# Substitutions in a nanobody directed at a Staphylococcus aureus DUF3895 domain-containing protein

Target, the DUF3895 domain-containing protein: KPVSIEKNISYQFLSFVEQEFIFQFIQNVNSVSVRQLCEFMIKEVGSLDKRYLTGKPHIYVHVCSYLDFLVTQGKLSYIENLDYIDRIYYIESDIS

Starting nanobody (numbered sequentially, not by an antibody scheme): EVQLVESGGGLVQAGGSLRLSCVASGISLSNKILAWYRQPPGNERDWVATIVGGASGYADSVKGRFTVSRDNAKNTLYLQMNSLEPEDTATYYCWDVINPIWGQGTLVTVSS

Co-folded model of the target and the binder:
Amino acid sequence: KPVSIEKNISYQFLSFVEQEFIFQFIQNVNSVSVRQLCEFMIKEVGSLDKRYLTGKPHIYVHVCSYLDFLVTQGKLSYIENLDYIDRIYYIESDIS
Amino acid sequence: EVQLVESGGGLVQAGGSLRLSCVASGISLSNKILAWYRQPPGNERDWVATIVGGASGYADSVKGRFTVSRDNAKNTLYLQMNSLEPEDTATYYCWDVINPIWGQGTLVTVSS
Repeated sequence: KPVSIEKNISYQFLSFVEQEFIFQFIQNVNSVSVRQLCEFMIKEVGSLDKRYLTGKPHIYVHVCSYLDFLVTQGKLSYIENLDYIDRIYYIESDIS
Repeated sequence: EVQLVESGGGLVQAGGSLRLSCVASGISLSNKILAWYRQPPGNERDWVATIVGGASGYADSVKGRFTVSRDNAKNTLYLQMNSLEPEDTATYYCWDVINPIWGQGTLVTVSS
């Protein structure tokens, strides 16, 4: 199944409160680690705490999907700092 | 300096209701990610509810019974607690998720 087009919509598996949390979180930081953000969501908005054997949260891919959407909106840029384990997104300071 | 001050706790019978308040000074609660946590006696802090933008989320144990809200004009976060159970007994704290600071908390005791 081709997933490249559908990747930009997988954030739709996140609830409204989860999407709002991500959006407001990035307005309060200079950068965000996706794994760290997932931990905040699990702890602070009750996101599903289900993980692969590696410890990576299941919601990780959906959070990346939403952050990628925000990149297309000019709110973020991203730099992958850790192999395939984690992504770091940077908040754009000159958006307006 | 920045302070969050919780109030409204007390002793209440099971099935009763309480409304907790968290008044902020030194910081505006507008556009913050705000949470309520509780610490039962002898236990660790447990997440209760979070309000962010126009949305709110709740721990499973309190869904349908508790409602978080905020009044930006009064710089106050609220937790309306209905149908209280003895298991809700705890010290309740309000919390800025991004820039966490602890207040003194407000004790809620629910008797059977």

All structures and binding effects here were model predictions, and experiments might show otherwise.

(1) The first mutant combined p.Thr50Trp, p.Ser56Arg and p.Ile98Phe in the nanobody. Thr50 had hydrogen-bonded to the backbone of target Glu44 and rested against Val45, Ser56 had grazed target Val17, and Ile98 had contacted target Phe25 and Asn28. Predicted binding dropped sharply from the baseline, initially the starting design. No reliable complex emerged; tryptophan may have been too bulky for position 50, although its effect was not isolated.

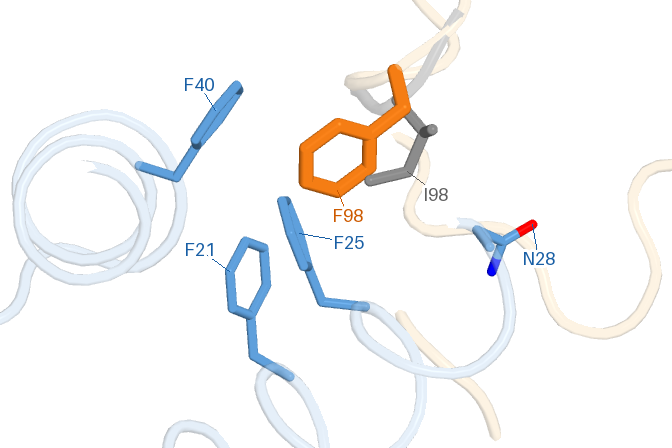
p.Ile98Phe overlaid on the earlier pose near target Phe21, Phe25, Asn28 and Phe40, with the old side chain gray, the new one orange and target residues blue. The close-ups each come from a single predicted structure, whose polar contacts are dashed; the discussion ignores those that don't recur across predictions.

(2) p.Thr50Ala removed the hydroxyl beside target Glu44, and p.Gly54Phe added a ring where glycine had skimmed target Phe16. The pair was predicted to reduce affinity greatly compared with the baseline. The binding mode was unresolved. Loss of the threonine's hydrogen bond, or of glycine's flexibility in CDR2, could have been responsible.

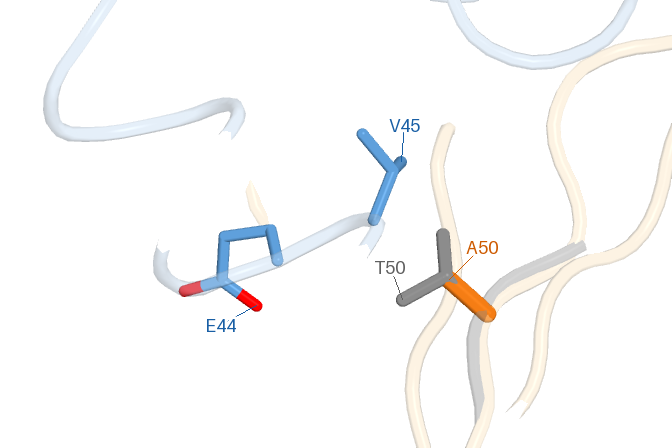
p.Thr50Ala overlaid on the earlier pose, with target Glu44 and Val45.

(3) p.Ile33Leu altered a CDR1 residue lying against target Phe21, Gln24 and Phe25, while p.Ser56Tyr enlarged one at the edge of target Val17. In the model, this mutant seemed to bind less strongly than the baseline. Its placement was uncertain. Leucine kept the hydrophobicity but moved the branch point, so shape may have mattered at position 33, unless the tyrosine was the cause.

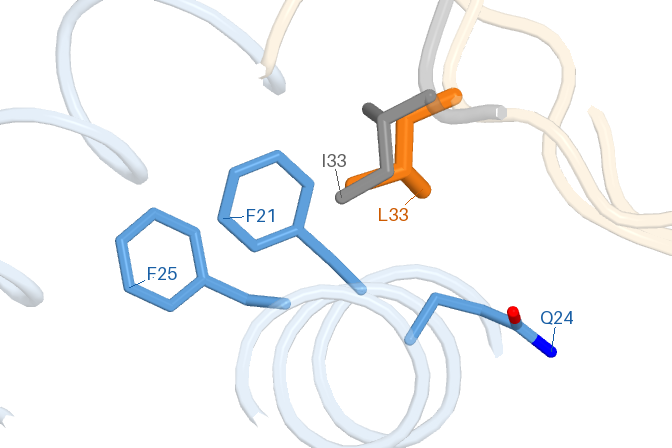
p.Ile33Leu with target Phe21, Gln24 and Phe25.

(4) p.Ile33Glu changed the same isoleucine, alongside p.Ala35Gly at a residue in marginal contact with target Glu44. Computed binding came out far weaker than for the baseline, with no dependable docking. A carboxylate was probably ill suited to the two target phenylalanines, and glycine may have loosened the nanobody's strand.

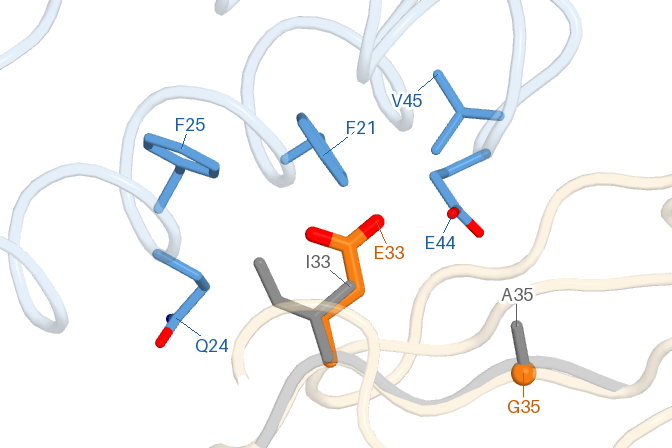
p.Ile33Glu and p.Ala35Gly overlaid on the earlier pose, with target Phe21, Gln24, Phe25 and Glu44.

(5) This mutant carried p.Val52Leu, p.Gly53Arg and p.Val97Ser. Val52 had lain against target Glu20, Phe21 and Gln24, Gly53 had brushed target Glu20 and Gln24, and Val97 had met target Phe21, Phe40 and Glu44. Predicted binding fell steeply below the baseline. No orientation could be trusted, but crowding in CDR2 and a small polar residue facing aromatic rings were both plausible costs.

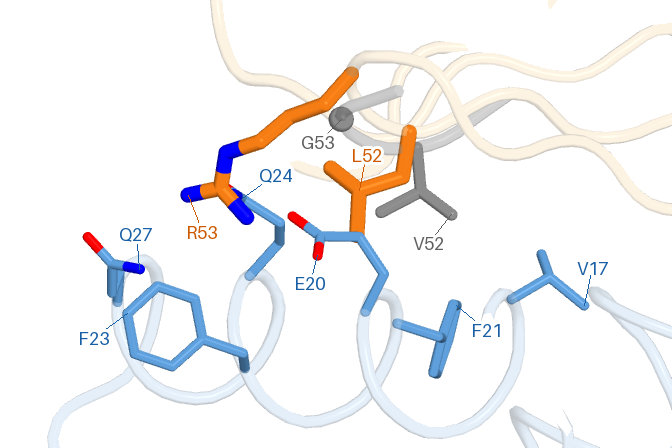
p.Val52Leu and p.Gly53Arg overlaid on the earlier pose, with target Val17, Glu20, Phe21 and Gln24.

(6) p.Val97Phe and p.Ile98Phe replaced adjacent CDR3 residues, the first touching target Phe21, Phe40 and Glu44, the second target Phe25 and Asn28. They were predicted to enhance affinity over the baseline, and both were carried forward. Phe97 kept the valine's partners and added target Phe25, which nanobody Ile33 relinquished; Phe98 extended to target Val29. The rings probably filled the target's aromatic patch more completely, suggesting that p.Ile98Phe had not itself caused the loss in mutant 1.

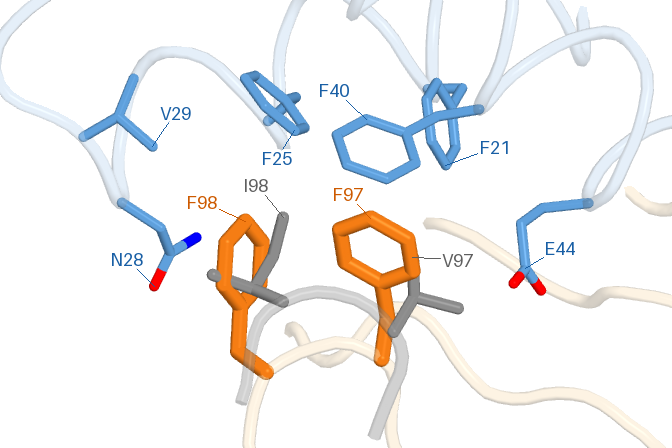
p.Val97Phe and p.Ile98Phe with target Phe21, Phe25, Asn28, Val29, Phe40 and Glu44.

(7) p.Ser56Thr modified the serine bordering target Val17, and p.Pro100Lys replaced a proline with no consistent target contact. The mutant appeared, by prediction, to bind more strongly than the baseline, and it became the new one. Thr56 and Lys100 only grazed target Val17 and Phe40, respectively. Elsewhere, nanobody Trp95 gained a hydrogen bond to target Glu44, nanobody Tyr37 regained one to the target Lys43 backbone, and Phe98 lost target Val29. The benefit may have been indirect, perhaps through CDR3 settling differently without proline.

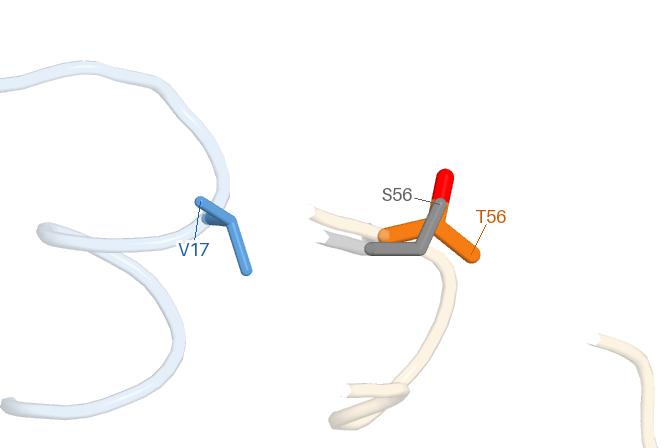
p.Ser56Thr with target Val17.

(8) p.Ala55Tyr enlarged a residue against target Phe16, Val17 and Glu20, and p.Phe97Ile removed the ring among target Phe21, Phe25, Phe40 and Glu44. Modelled binding came out much weaker than for the baseline. Tyr55 found no additional partners, and Ile97 no longer reached target Phe25. Poorer filling of the aromatic patch was a likely contributor, possibly compounded by bulk at position 55.

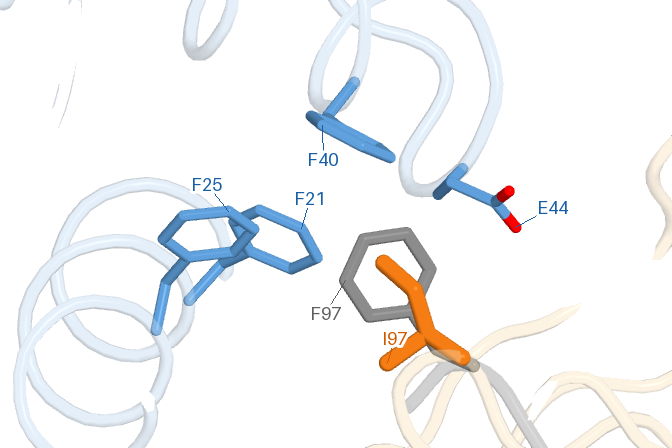
p.Phe97Ile with target Phe21, Phe25, Phe40 and Glu44.

(9) p.Val52Thr introduced a hydroxyl facing target Glu20, Phe21 and Gln24, and p.Ala55Lys a long cation facing target Phe16, Val17 and Glu20. Predicted binding dropped far below the baseline, and no credible arrangement was found. Despite the nearby glutamate, these positions may have depended on compact nonpolar contact.

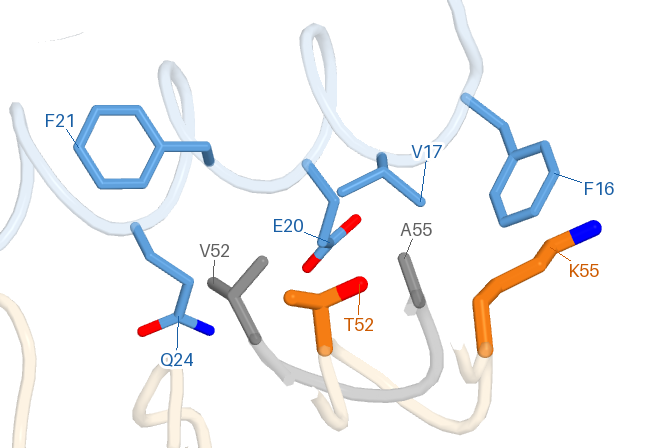
p.Val52Thr and p.Ala55Lys with target Phe16, Val17, Glu20, Phe21 and Gln24.

(10) p.Thr50Pro replaced the threonine bonded to the target Glu44 backbone, and p.Gly57Asp a glycine just touching target Val17. Together they were predicted to reduce affinity relative to the baseline. Pro50 retained contact with target Val45 but lost the hydrogen bond, while nanobody Asp57 and Val52 both met target Val17. The missing bond, or a charge against valine, presumably outweighed the added contact.

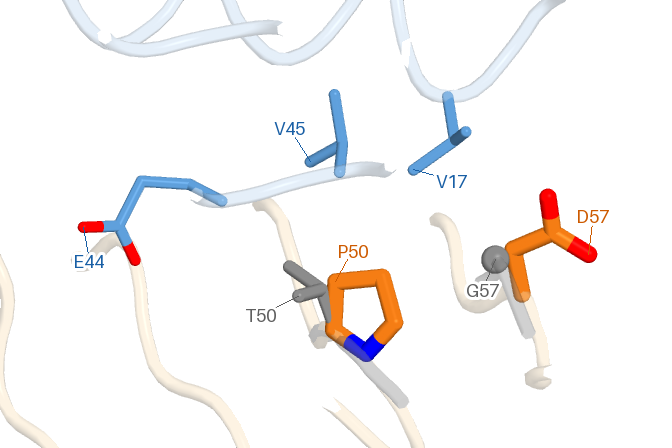
p.Thr50Pro and p.Gly57Asp with target Val17, Glu44 and Val45.

(11) This mutant combined p.Gly53Glu, p.Ala55Pro and p.Gly57Ser. The glycines had lightly touched target Glu20 and Val17, respectively, and Ala55 had sat against target Phe16, Val17 and Glu20. It seemed in the model to bind about as strongly as the baseline and was not retained. Glu53 hydrogen-bonded to target Gln24 but lay near the like-charged Glu20, and Pro55 kept the alanine's contacts. Ser57 met target Val17 and Val45, bonding to the latter's backbone, and nanobody Val52 also reached target Val17. Repulsion may have offset these gains.

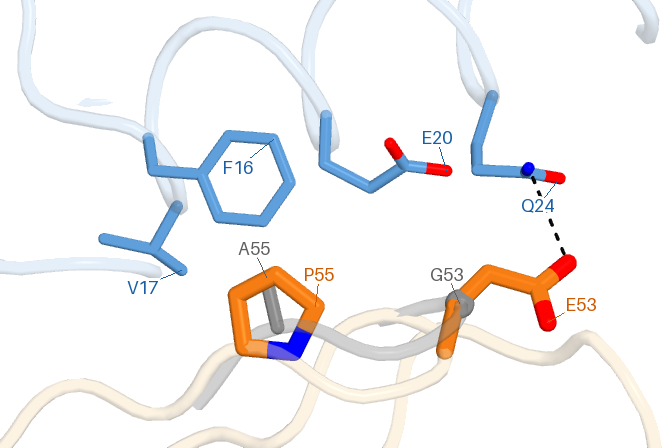
p.Gly53Glu and p.Ala55Pro with target Phe16, Val17, Glu20 and Gln24.

(12) p.Gly57Ser, at the margin of target Val17, was paired with p.Phe98Val, where the ring had covered target Phe25 and Asn28. Computed binding came out about equal to the baseline, which stayed unchanged. Ser57 contacted target Val17 and again bonded to the Val45 backbone, whereas Val98 reached only target Asn28. Either a gain and a loss cancelled, or neither mattered much.

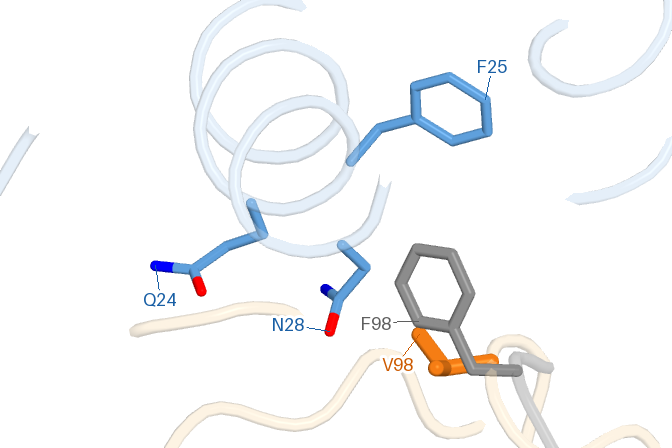
p.Phe98Val with target Gln24, Phe25 and Asn28.

(13) p.Asn31Phe changed a residue skirting target Gln24, and p.Ile33Val shortened one contacting target Phe21 and Gln24. Predicted binding dropped relative to the baseline. Phe31 remained peripheral, and Val33 kept target Phe21 but lost Gln24. Together with mutants 3 and 4, this suggested that isoleucine's length and shape suited position 33.

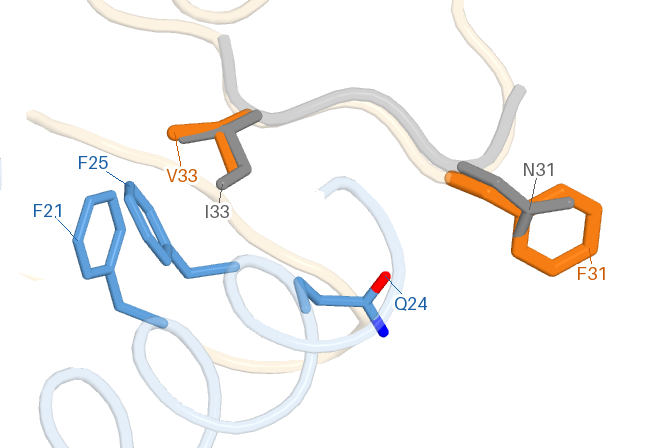
p.Asn31Phe and p.Ile33Val with target Phe21, Gln24 and Phe25.

(14) p.Ala35Leu and p.Thr50Ser altered the nanobody's light contact and hydrogen bond, respectively, with target Glu44, while p.Val52Tyr replaced the valine against target Glu20, Phe21 and Gln24. The combination was predicted to reduce affinity severely against the baseline. No convincing complex formed. Serine preserved a hydroxyl, so crowding by leucine or tyrosine seemed likelier, though the threonine's methyl may also have mattered.

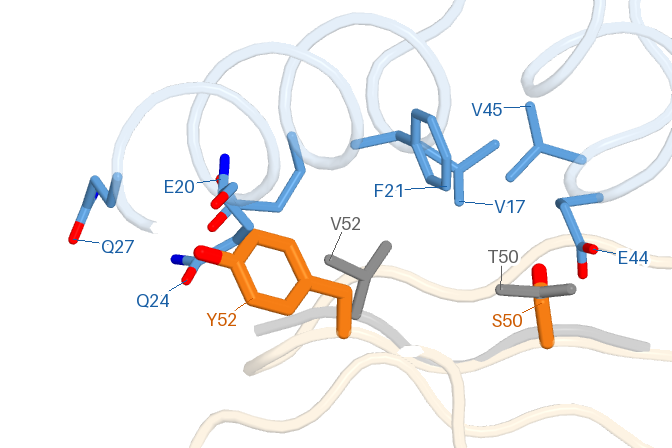
p.Thr50Ser and p.Val52Tyr overlaid on the earlier pose, with target Glu20, Phe21, Gln24, Glu44 and Val45.

(15) p.Phe97Asp and p.Phe98Tyr changed the rings that together contacted target Phe21, Phe25, Asn28, Phe40 and Glu44. This mutant appeared to bind far less strongly than the baseline in the prediction, which gave no settled geometry. Aspartate was the more probable cause, since it would have put a negative charge among phenylalanines and near target Glu44.

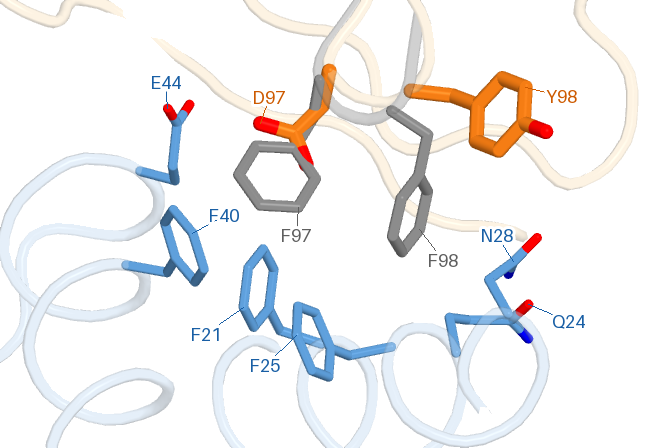
p.Phe97Asp and p.Phe98Tyr overlaid on the earlier pose, with target Phe21, Phe25, Asn28, Phe40 and Glu44.

(16) p.Gly53Asn and p.Gly57Ala added side chains at the fringes of target Glu20 and Val17, and p.Phe98Met replaced the ring against target Phe25 and Asn28. Modelled binding came out stronger than for the baseline, and all three were adopted. Asn53 hydrogen-bonded to target Glu20, Ala57 nestled against target Val17 and Val45, and Met98 preserved both of the ring's contacts. The backbone of nanobody Asn31 also bonded to target Gln24. A neutral donor probably suited Glu20 better than the glutamate in mutant 11, although individual contributions were not separable.

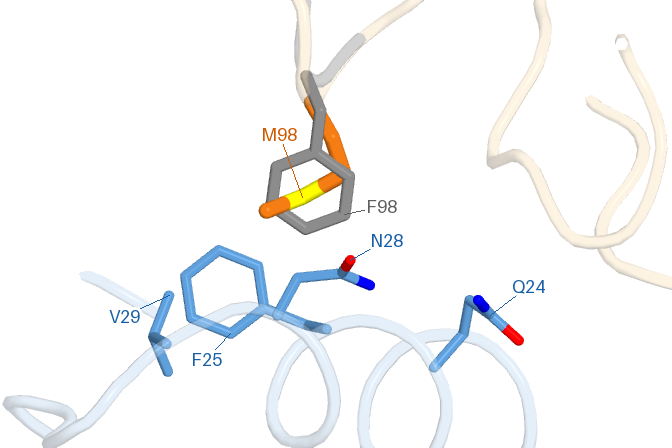
p.Phe98Met with target Gln24, Phe25, Asn28 and Val29.

(17) p.Ala55Arg lengthened the residue against target Phe16, Val17 and Glu20, and p.Trp95Tyr replaced a hydrogen-bond donor to target Glu44. Predicted binding fell below the baseline. Arg55 kept the same neighbours without forming a salt bridge, and nanobody Asn53 lay more closely against target Glu20. Tyr95 made only slight contact with target Glu44, and nanobody Tyr37 lost its bond to the target Lys43 backbone. The weakened hydrogen-bond network offered a likely explanation.

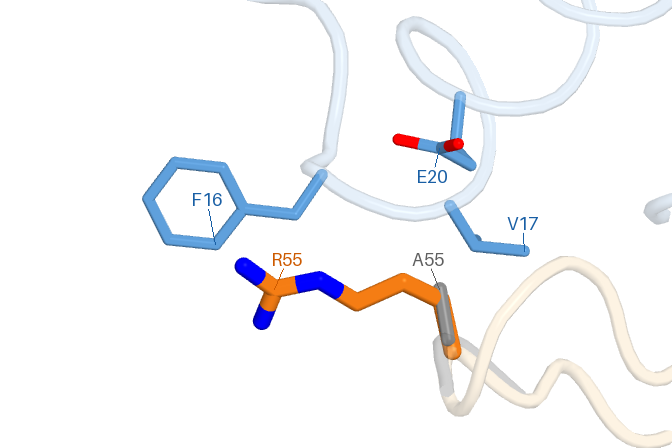
p.Ala55Arg with target Phe16, Val17 and Glu20.

(18) This mutant carried p.Asn31Ser, p.Thr50Tyr and p.Met98Leu. The Asn31 backbone had bonded to target Gln24, Thr50 had engaged target Glu44 and Val45, and Met98 had contacted target Phe25 and Asn28. The set was predicted to reduce affinity greatly compared with the baseline, and its position on the target was indeterminate. As in mutant 1, a large ring at position 50 probably lacked room.

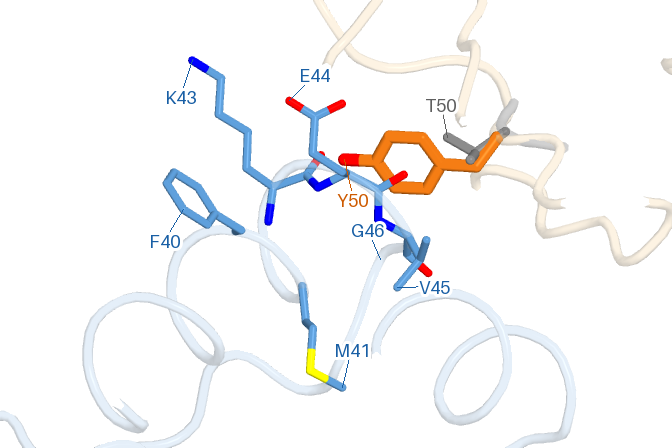
p.Thr50Tyr overlaid on the earlier pose, with target Phe40, Lys43, Glu44, Val45 and Gly46.

The best design overall was mutant 16, carrying p.Gly53Asn, p.Ser56Thr, p.Gly57Ala, p.Val97Phe, p.Ile98Met and p.Pro100Lys. It was predicted to bind far better than the starting nanobody, with moderate confidence in the modelled interface.

Final nanobody: EVQLVESGGGLVQAGGSLRLSCVASGISLSNKILAWYRQPPGNERDWVATIVNGATAYADSVKGRFTVSRDNAKNTLYLQMNSLEPEDTATYYCWDFMNKIWGQGTLVTVSS

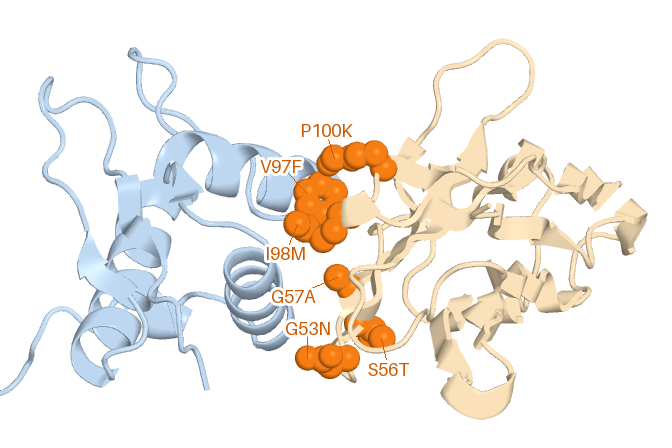
The final complex, with the target pale blue, the nanobody pale orange and side chains differing from the start as orange spheres.

The predictions favored hydrophobic coverage of target Phe21, Phe25 and Phe40, with phenylalanine at nanobody position 97 and isoleucine at 33. Position 98 was more permissive, accommodating methionine, phenylalanine or valine. They also favored hydrogen bonds around target Lys43 and Glu44, supplied by nanobody Tyr37, Trp47, Thr50 and Trp95; every mutant that replaced Thr50 fared worse. Along target Phe16, Val17, Glu20 and Val45, compact nanobody residues were preferred: valine at 52, alanine at 55 and 57, and a neutral donor, asparagine, at 53.

The features to avoid, by these predictions, were bulky side chains at nanobody positions 50, 52 and 55, acidic ones facing the target's phenylalanines, and loss of the hydrogen bonds to target Glu44. Because every mutant combined substitutions, these preferences remained inferences from recurring patterns.